# A minibinder against a bacterial SMI1/KNR4 family protein

The binder covered a mixed surface on this SMI1/KNR4 family protein: strands bearing aromatic side chains, bordered by loops and a C-terminal helix that carry several acidic residues. All structures and binding outcomes described here were computed, not measured.

Target sequence: MEKEEIRNILSKIMPREPVAGVSPTDQDWKVLQDFFKTELPHEFISFVELMSEYAFPGDILKVQEADVDGSDTILSTYQHERKEGLWPPQLIPFYSVGNGDYFCLSAVEGNQSAVYYIYHEDMNVERYSNNFEEWIKDLPDFLS

Starting binder, 75 residues: MLRFAAGDDRARLLAQFRILIRMEARRRGRRIDPAEVDEILDRVDRRDPAIFERALRNPRGWDPARRLVRALLAQ

Predicted starting complex, target first:
Amino acid sequence: MEKEEIRNILSKIMPREPVAGVSPTDQDWKVLQDFFKTELPHEFISFVELMSEYAFPGDILKVQEADVDGSDTILSTYQHERKEGLWPPQLIPFYSVGNGDYFCLSAVEGNQSAVYYIYHEDMNVERYSNNFEEWIKDLPDFLS
Amino acid sequence: MLRFAAGDDRARLLAQFRILIRMEARRRGRRIDPAEVDEILDRVDRRDPAIFERALRNPRGWDPARRLVRALLAQ
């Protein structure tokens, strides 16, 4: 799925941000991928870059290191959850549902990763979609 | 009542509850379409109008919401 196709999907379901935010840099992505020792899906990278242009109704976790304003990041969330001892080490959270559940990618599966959902009540993990492209295509179903 | 907060807070809360409903249904082996999700959301709002405001302002408010969704899905 190309970046422009993702943009077309997002434009149908959410408003554009009047003032574009800041997209992650190449270094931001390198830090994240080195930490997890993996390559992230191209569709995920394109999606996150596009998030600077839209008012997404949910908590996409930041790729950058959080500054002191308290934005939740992928790394800070992962490290926090790992401290509690039950978070699977391969799961990379990218979307906070708000109730303690997350959508995740798998570092073991790399650039072809499925999307997983983890339930905070029992740490049960479910394969949500076979890849990130399918997750993007499902957005209209749960965002509108 | 799904109002109160600024527009993006309300949209965020609705997305969160739609995901909750969908994932609770999936745990039961039930695929649920968007119209059914919206119907359950409406029933949650009618049963406890304050539930969304509590979830927005207090993480502990999500536990009653999850329990109500489970009860409605079991019917």
């Amino acid at each position: 799925m190309e970046k422009e196709e993702i943009r077309n999907i997002l434009s149908k379901i959410m408003p554009r941000e009047p003032v574009a935010g800041v997209s992650p840099t190449d270094q931001d992505w390198k830090v994240l991928q080195d930490f997890f020792k993996t390559e992230l899906p191209h569709e995920f990278i394109s999606f996150v870059e596009l998030m600077s242009e839209y008012a997404f109704p949910g908590d996409i976790l930041k790729v950058q290191e959080a500054d002191v304003d308290g934005s939740d990041t992928i790394l800070s969330t992962y490290q926090h959850e790992r401290k509690e001892g039950l978070w699977p080490p391969q799961l990379i959270p990218f979307y906070s549902v708000g109730n303690g559940d997350y959508f995740c990618l798998s570092a073991v599966e790399g650039n072809q990763s499925a999307v997983y959902y983890i339930y905070h009540e029992d740490m049960n993990v479910e394969r949500y979609s076979n890849n990130f492209e399918e997750w993007i295509k499902d957005l209209p179903d749960f965002l509108s | 009542m799904l109002r109160f907060a600024a527009g993006d807070d309300r949209a965020r809360l609705l997305a969160q509850f739609r995901i909750l409903i969908r994932m609770e249904a999936r745990r039961r082996g039930r695929r649920i379409d968007p119209a059914e999700v919206d119907e359950i959301l409406d029933r949650v709002d009618r049963r406890d109008p304050a539930i969304f405001e509590r979830a927005l302002r207090n993480p502990r408010g999500w536990d009653p919401a999850r329990r109500l969704v489970r009860a409605l899905l079991a019917q």

At the start, the binder's helix 1 laid Ile19 and Met23 against the target's aromatic patch, which includes Tyr117, Tyr119, Tyr128 and Phe142. Arginines from helices 1 and 4 reached the acidic rim. Each variant was built on the running best and compared with it.

## The acidic rim and the Val97 loop

Arg18Ser in helix 1 and Arg66Lys in helix 4 together weakened predicted binding. Arg18 had rested against the target's Phe142, which the short serine only grazed. Lys66 kept the salt bridge to the target's Glu121 but lacked arginine's bridge to Asp101. Either loss could have mattered.

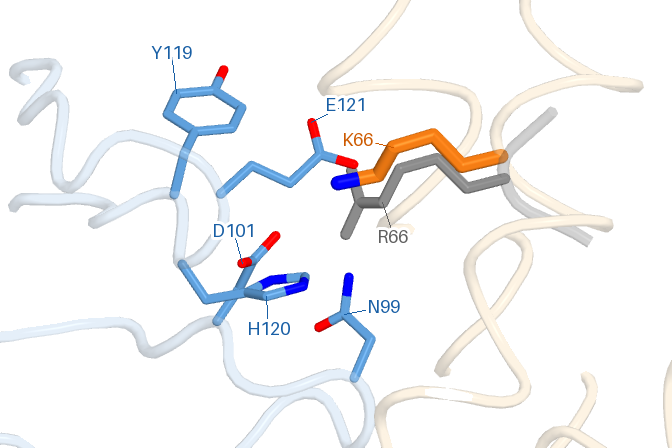
Arg66Lys near the target's Asp101 and Glu121, with the old side chain gray, the new one orange and target residues blue. Only one of the repeated predictions is pictured each time, with dashes for its possible hydrogen bonds; some don't hold up in repeat predictions, and the text doesn't count them.

With Arg27Val in helix 1, predicted affinity fell. Arginine had lain against the target's Tyr119 and paired with Glu121 and Asp122. Valine touched Glu126 instead, and the binder's Arg26 lost its salt bridge to that residue. A short nonpolar side chain seemed poorly suited to this acidic edge.

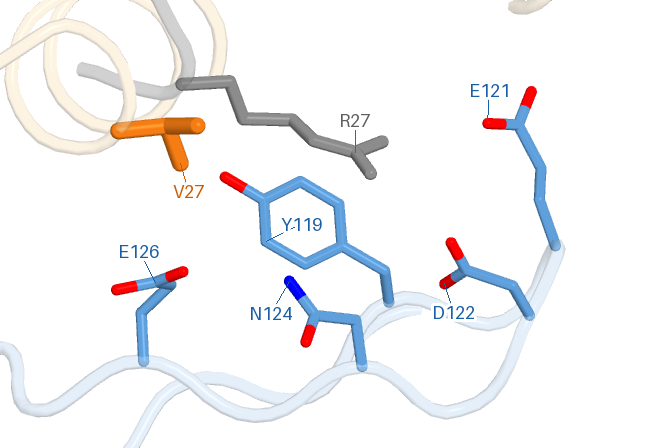
Arg27Val with the target's Tyr119, Glu121, Asp122 and Glu126.

The neighboring changes Arg26Met and Arg27Trp made predicted binding far weaker. Arg26 had formed a salt bridge with the target's Glu126 and held Tyr128 through side-chain contact and a backbone hydrogen bond. The variant could not be placed reliably on the target, so its contacts were unknown. Removing both charges beside an acidic surface was a plausible cause.

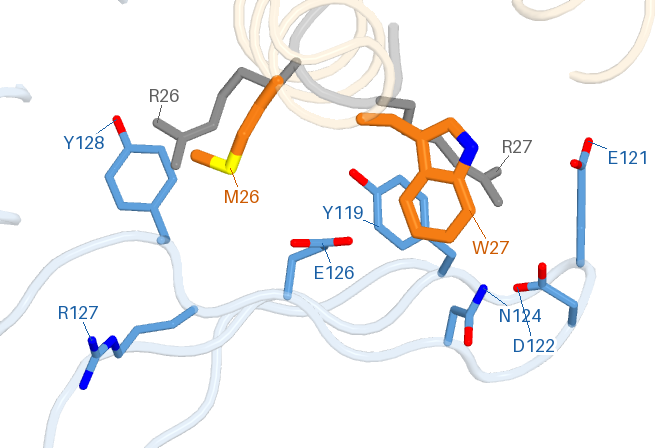
Arg26Met and Arg27Trp near the target's Tyr119, Asp122, Glu126 and Tyr128.

Gln16Ile, in helix 1, left predicted affinity about the same. Glutamine had touched the target's Val97 and hydrogen-bonded to its backbone, while isoleucine leaned on Gly98 and Asn99. The new packing may have offset the lost bond. Gln16 stayed.

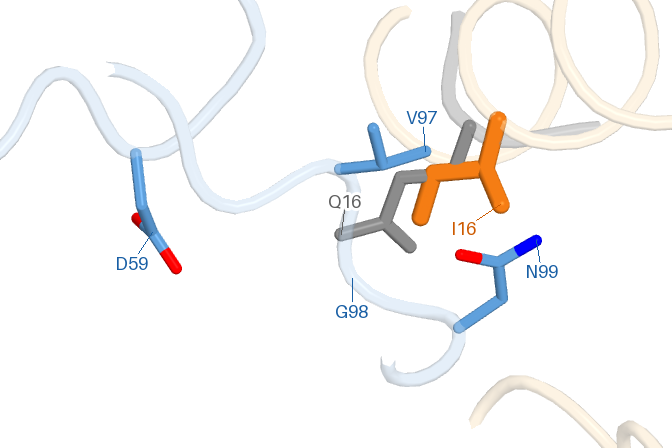
Gln16Ile beside the target's Val97, Gly98 and Asn99.

Predicted binding was weaker when Arg27Glu was combined with Arg70Gln in helix 4. Glu27 still met the target's Tyr119 but placed a negative charge near Glu121 and Asp122, arginine's former partners. Gln70 gave up a salt bridge to Glu121 and found no lasting replacement. Poorer charge matching probably hurt, at one position or both.

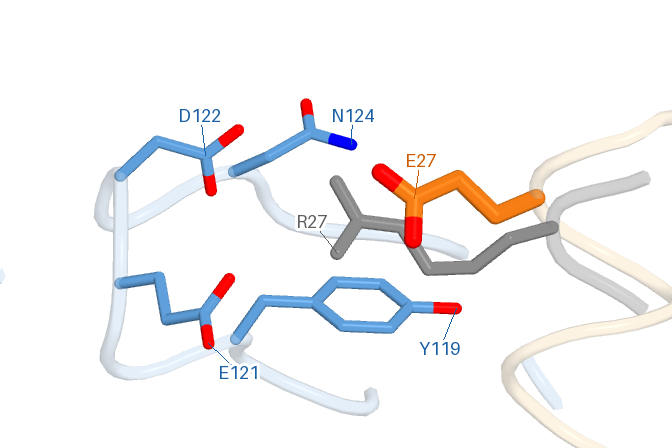
Arg27Glu with the target's Tyr119, Glu121 and Asp122.

Arg22Lys in helix 1, together with Arg66Tyr, raised predicted affinity greatly. Arg22 had bonded to the target's Tyr128, Asp138 and Asp141. Lysine instead hydrogen-bonded to the backbone of Asp141, Phe142 and Ser144, at a helix end where exposed carbonyls suit an ammonium group. Tyr66 exchanged arginine's salt bridges for close contact and a hydrogen bond with the target's Asn99.

The binder also shifted, bringing its Phe4, Gln16 and Ile19 onto the target's Pro15, Gly58 and Pro57, respectively, while its Arg12 left Asp59. Neither change could be credited alone. Both were carried forward in the new running best.

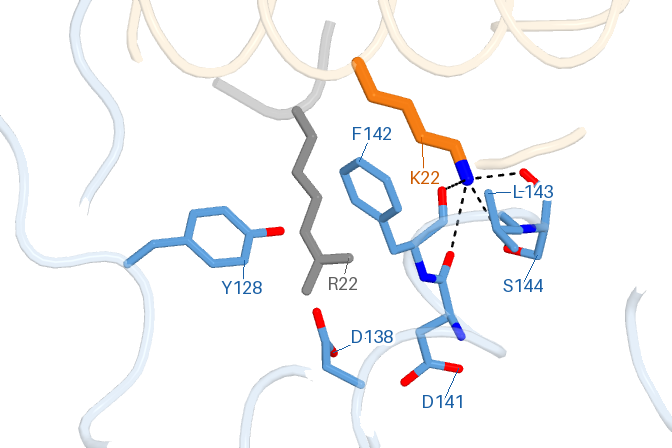
Arg22Lys near the target's Asp138, Asp141, Phe142 and Ser144.

## The Pro57 loop

Ala15Met, in helix 1, lowered predicted affinity. Alanine had sat against the target's Pro57, whereas methionine reached Phe56, Tyr95, Phe142 and Leu143. These were chemically suitable partners, but the binder moved and lost its recently gained contacts with Pro15, Gly58 and Pro57. The extra bulk apparently cost more than it supplied.

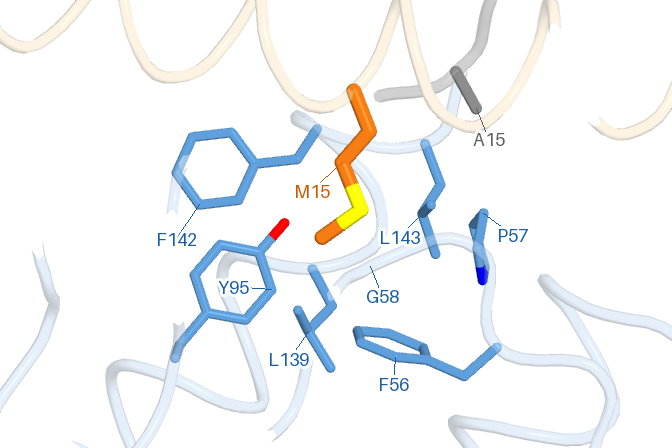
Ala15Met among the target's Phe56, Pro57, Tyr95, Phe142 and Leu143.

Ala15Arg weakened predicted binding sharply. Arginine retained the contact with the target's Pro57 and added Leu143, but the binder again shifted, parting its Phe4 from Pro15 and its Arg18 from the Ser144 backbone. Bulk likely interfered here too, now with a charge in nonpolar surroundings.

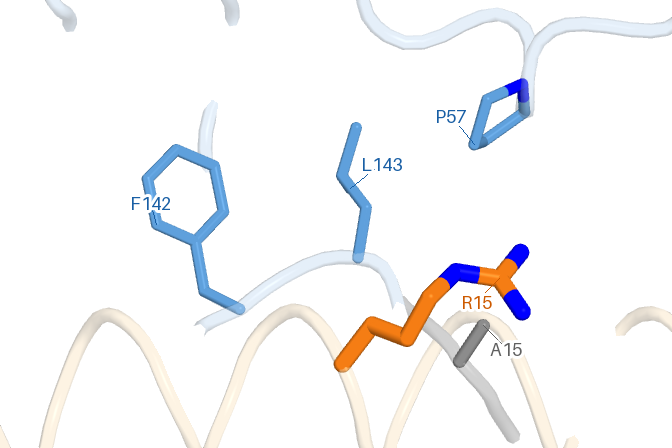
Ala15Arg beside the target's Pro57, Phe142 and Leu143.

## The N-terminal loop and the flanks of the site

Predicted affinity fell steeply with Phe4Thr, in the binder's N-terminal loop, plus Arg70Phe. The Phe4 ring had covered the target's Pro15 and Ala55, and Arg70 had paired with Glu121. Neither replacement kept a stable contact, and the binder moved. The variant had surrendered both nonpolar packing and a charge pair, so the cost could not be divided.

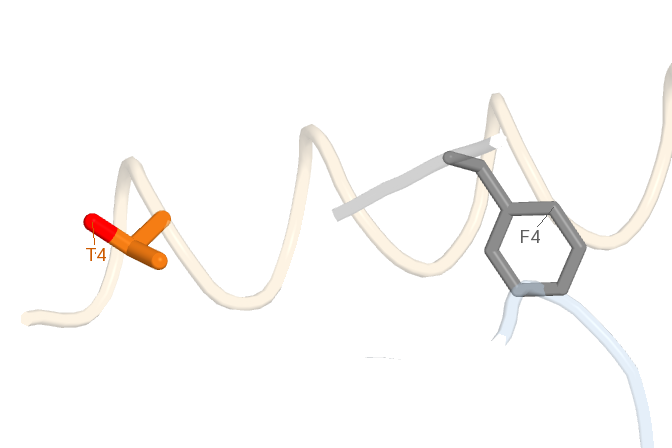
Phe4Thr, with the old binder overlaid on the new pose and no target residue near enough to draw.

Met1Val at the N-terminus and Tyr66Arg gave much weaker predicted binding. The restored arginine bridged to the target's Asp101 and bonded to the Asn99 backbone, but lacked tyrosine's packing against Asn99. The binder's Leu20 also left the target's Val97. Neither residue at position 1 held a consistent contact, which pointed toward the loss of tyrosine without proving it.

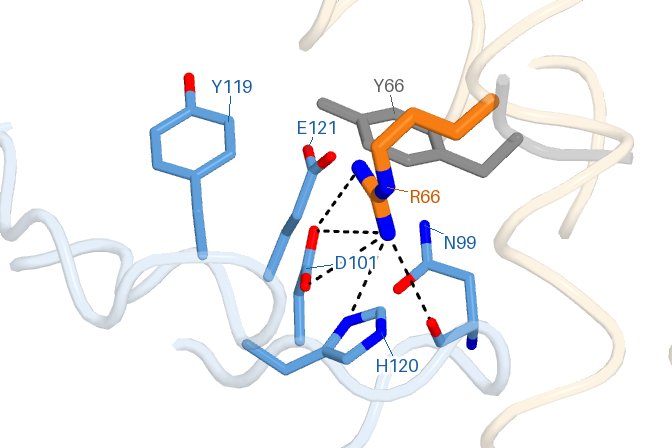
Tyr66Arg near the target's Asn99 and Asp101, with the old binder overlaid on the new pose.

Pairing Arg12Val in helix 1 with Tyr66Val also produced a large fall in predicted affinity. Arg12 had engaged the target's Glu17 by charge, Ala55 by packing and the Phe56 backbone by a hydrogen bond; valine merely touched Pro57. Val66 stayed against the target's Asn99 without a hydrogen bond, and the binder's Trp62 lost contact there. Both valines lacked the reach and polar groups of their predecessors, which may explain the result.

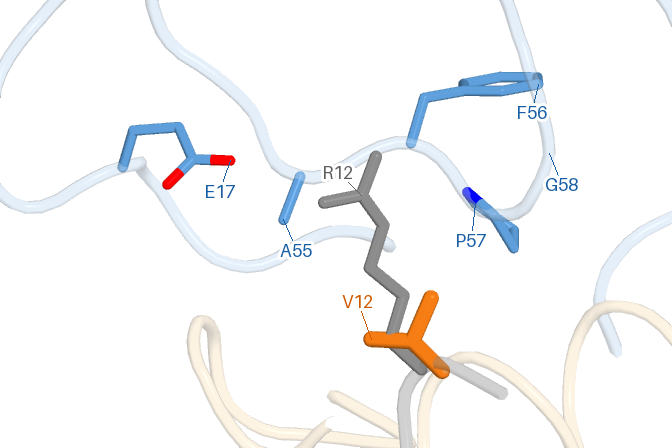
Arg12Val with the target's Glu17, Ala55, Phe56 and Pro57.

Ala6Glu, in the N-terminal loop, made predicted binding far weaker. Alanine had only brushed the target's Pro15, Arg16 and Pro18, and glutamate settled against Pro18. Repulsion from the target's nearby Glu17 was possible, but the contacts did not explain so large an effect.

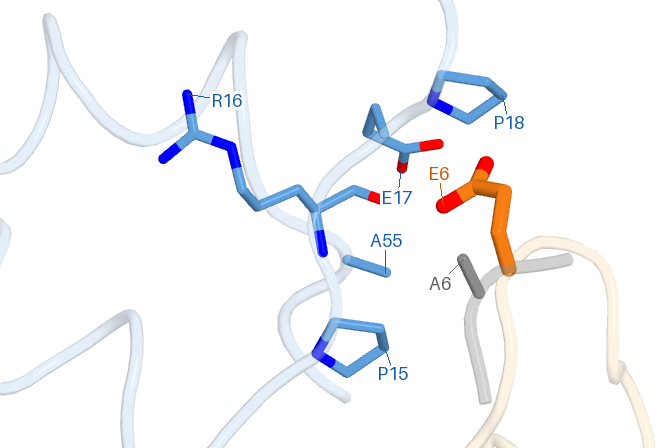
Ala6Glu near the target's Pro15, Arg16, Glu17 and Pro18.

## The Ser144, Asp122 and Asn99 edges

Predicted affinity dropped with Arg18Asn. Both side chains hydrogen-bonded to the backbone of the target's Ser144, so the contacts offered no clear reason. Arginine's charge may have suited the target's C-terminal region, a reading compatible with the earlier serine variant.

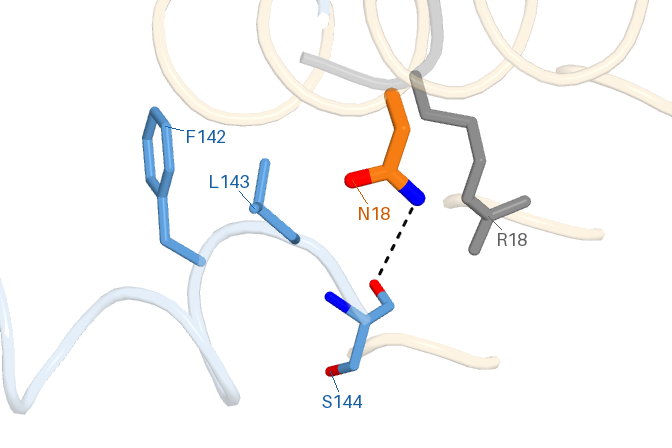
Arg18Asn beside the target's Phe142, Leu143 and Ser144.

Arg27His strengthened predicted binding. Histidine kept the contact with the target's Tyr119 and replaced a salt bridge to Glu121 with a hydrogen bond to Asp122. Its compact polar ring may have served both the aromatic and the acidic neighbor in a way that valine and glutamate could not.

Farther away, the binder's Met1 and Arg3 formed backbone-to-backbone hydrogen bonds with the target's Lys12 and Ile13, and its Leu2 settled against Ile13. This variant became the running best.

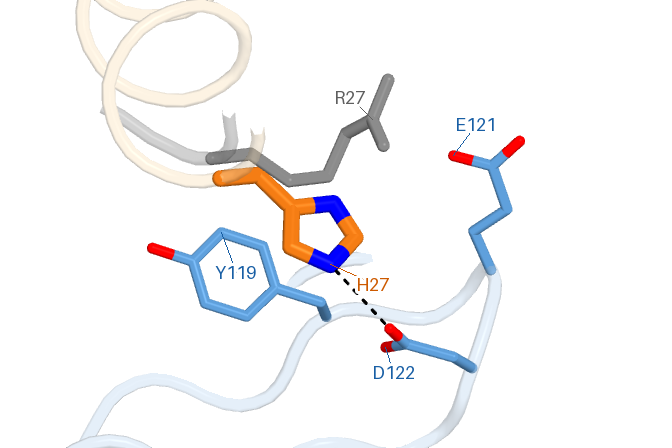
Arg27His with the target's Tyr119, Glu121 and Asp122.

Pro59Arg, in helix 4, made little difference to predicted binding. Proline had no persistent target contact, while arginine hydrogen-bonded to the backbone of the target's Gly98. Meanwhile the binder's Arg3 lost its hold on Ile13 and Leu143. The effects may have canceled, or both may have been minor. Pro59 was retained.

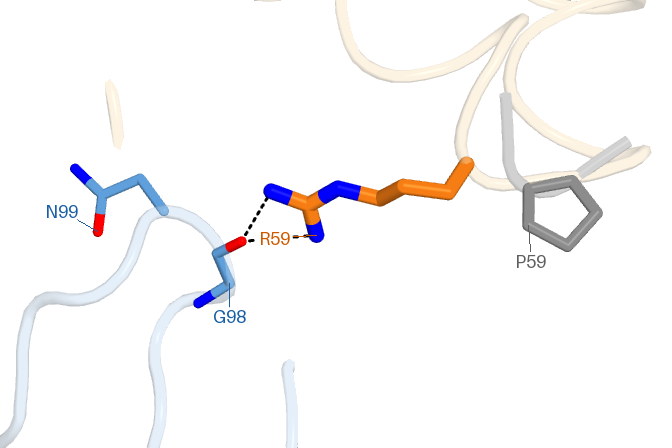
Pro59Arg beside the target's Gly98 and Asn99.

When His27Arg accompanied Pro59Arg, predicted affinity fell. Arg59 again reached the target's Gly98, and the binder's Arg3 again lost those contacts. Arg27 stayed on the target's Tyr119 but traded the Asp122 hydrogen bond for a Glu121 salt bridge. Because Pro59Arg alone had been roughly neutral, the comparison supported histidine at position 27.

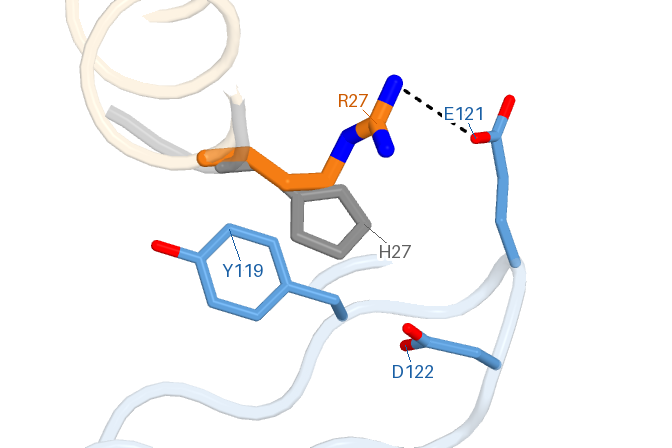
His27Arg with the target's Tyr119, Glu121 and Asp122.

Glu24Leu, in helix 1, weakened predicted binding. Glutamate had hydrogen-bonded to the target's Asn99 despite lying near the like-charged Glu121. Leucine scarcely reached Asn99, and the binder's Arg3 contacts were lost here too. The hydrogen bond appeared to be worth more than relief from repulsion.

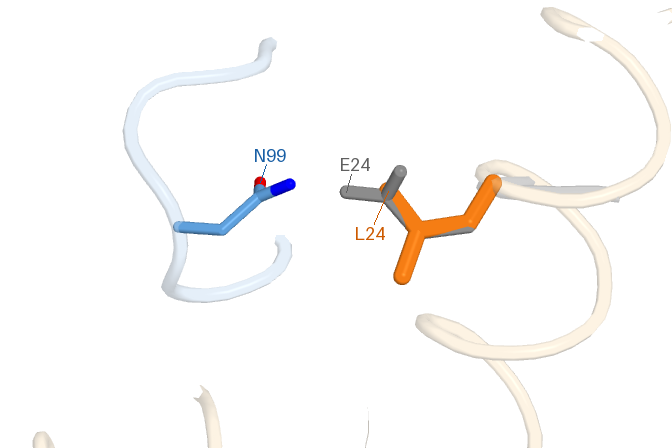
Glu24Leu beside the target's Asn99.

## The Ile13 patch and Pro57

Leu2Gln in the N-terminal loop, combined with Ala15Lys, lowered predicted affinity greatly. Leucine had nestled against the target's Ile13 and Met14; glutamine only skimmed Val19, and the loop's backbone bonds to Lys12 and Ile13 disappeared. Lys15 kept alanine's contact with the target's Pro57 and bonded to the Leu143 backbone. Lost nonpolar packing and added bulk at position 15 were both plausible causes.

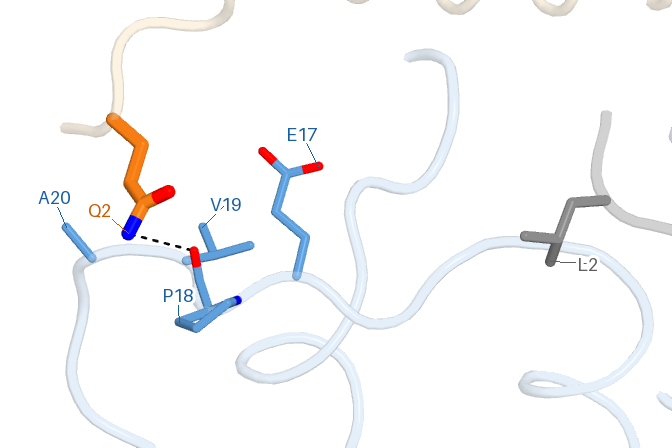
Leu2Gln near the target's Pro18 and Val19, with the old binder overlaid on the new pose.

## What the target favors

The best design overall carried Arg22Lys, Arg27His and Arg66Tyr. Its predicted binding was far stronger than that of the start, and its interface was modelled with confidence.

Final binder: MLRFAAGDDRARLLAQFRILIKMEARHRGRRIDPAEVDEILDRVDRRDPAIFERALRNPRGWDPAYRLVRALLAQ

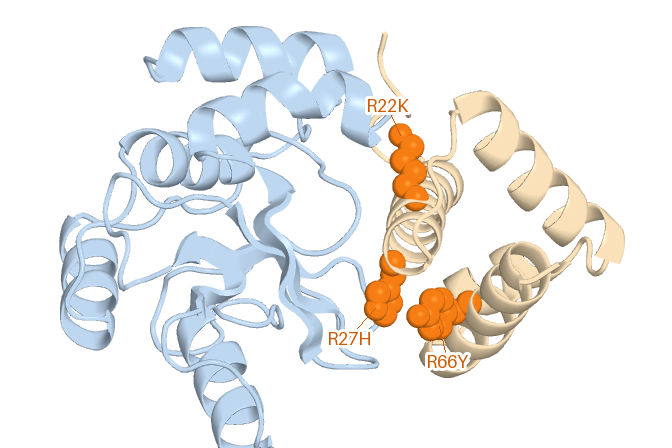
The final complex, with the target pale blue, the binder pale orange and the side chains that differ from the start shown as orange spheres.

The predictions favored a nonpolar center on helix 1. The binder's Ile19, Leu20 and Met23, none of which was varied, covered the target's Pro57, Val97, Tyr117, Tyr128, Phe142 and Leu143. Beside them, position 15 did best as a small alanine against Pro57. In the N-terminal loop, the favored design kept hydrophobic Leu2 and Phe4 over the target's Ile13, Met14, Pro15 and Ala55.

Around that center, the predictions favored specific polar partners: binder Arg12 for the target's Glu17, Arg18 and Lys22 for its C-terminal backbone, Arg26 for Glu126, and Arg70 for Glu121. Polar rings suited two sites, with binder His27 at the target's Tyr119 and Asp122, and binder Tyr66 joining Glu24 at Asn99. The evidence for positions 2, 4, 12, 22, 26, 66 and 70 came only from paired changes and was therefore less certain.

The predictions argued against long side chains at binder position 15, glutamate at 6, shorter neutral residues at 18, leucine at 24, and stripping polar partners from the acidic rim. They did not simply reward positive charge, since each change in the best design replaced an arginine.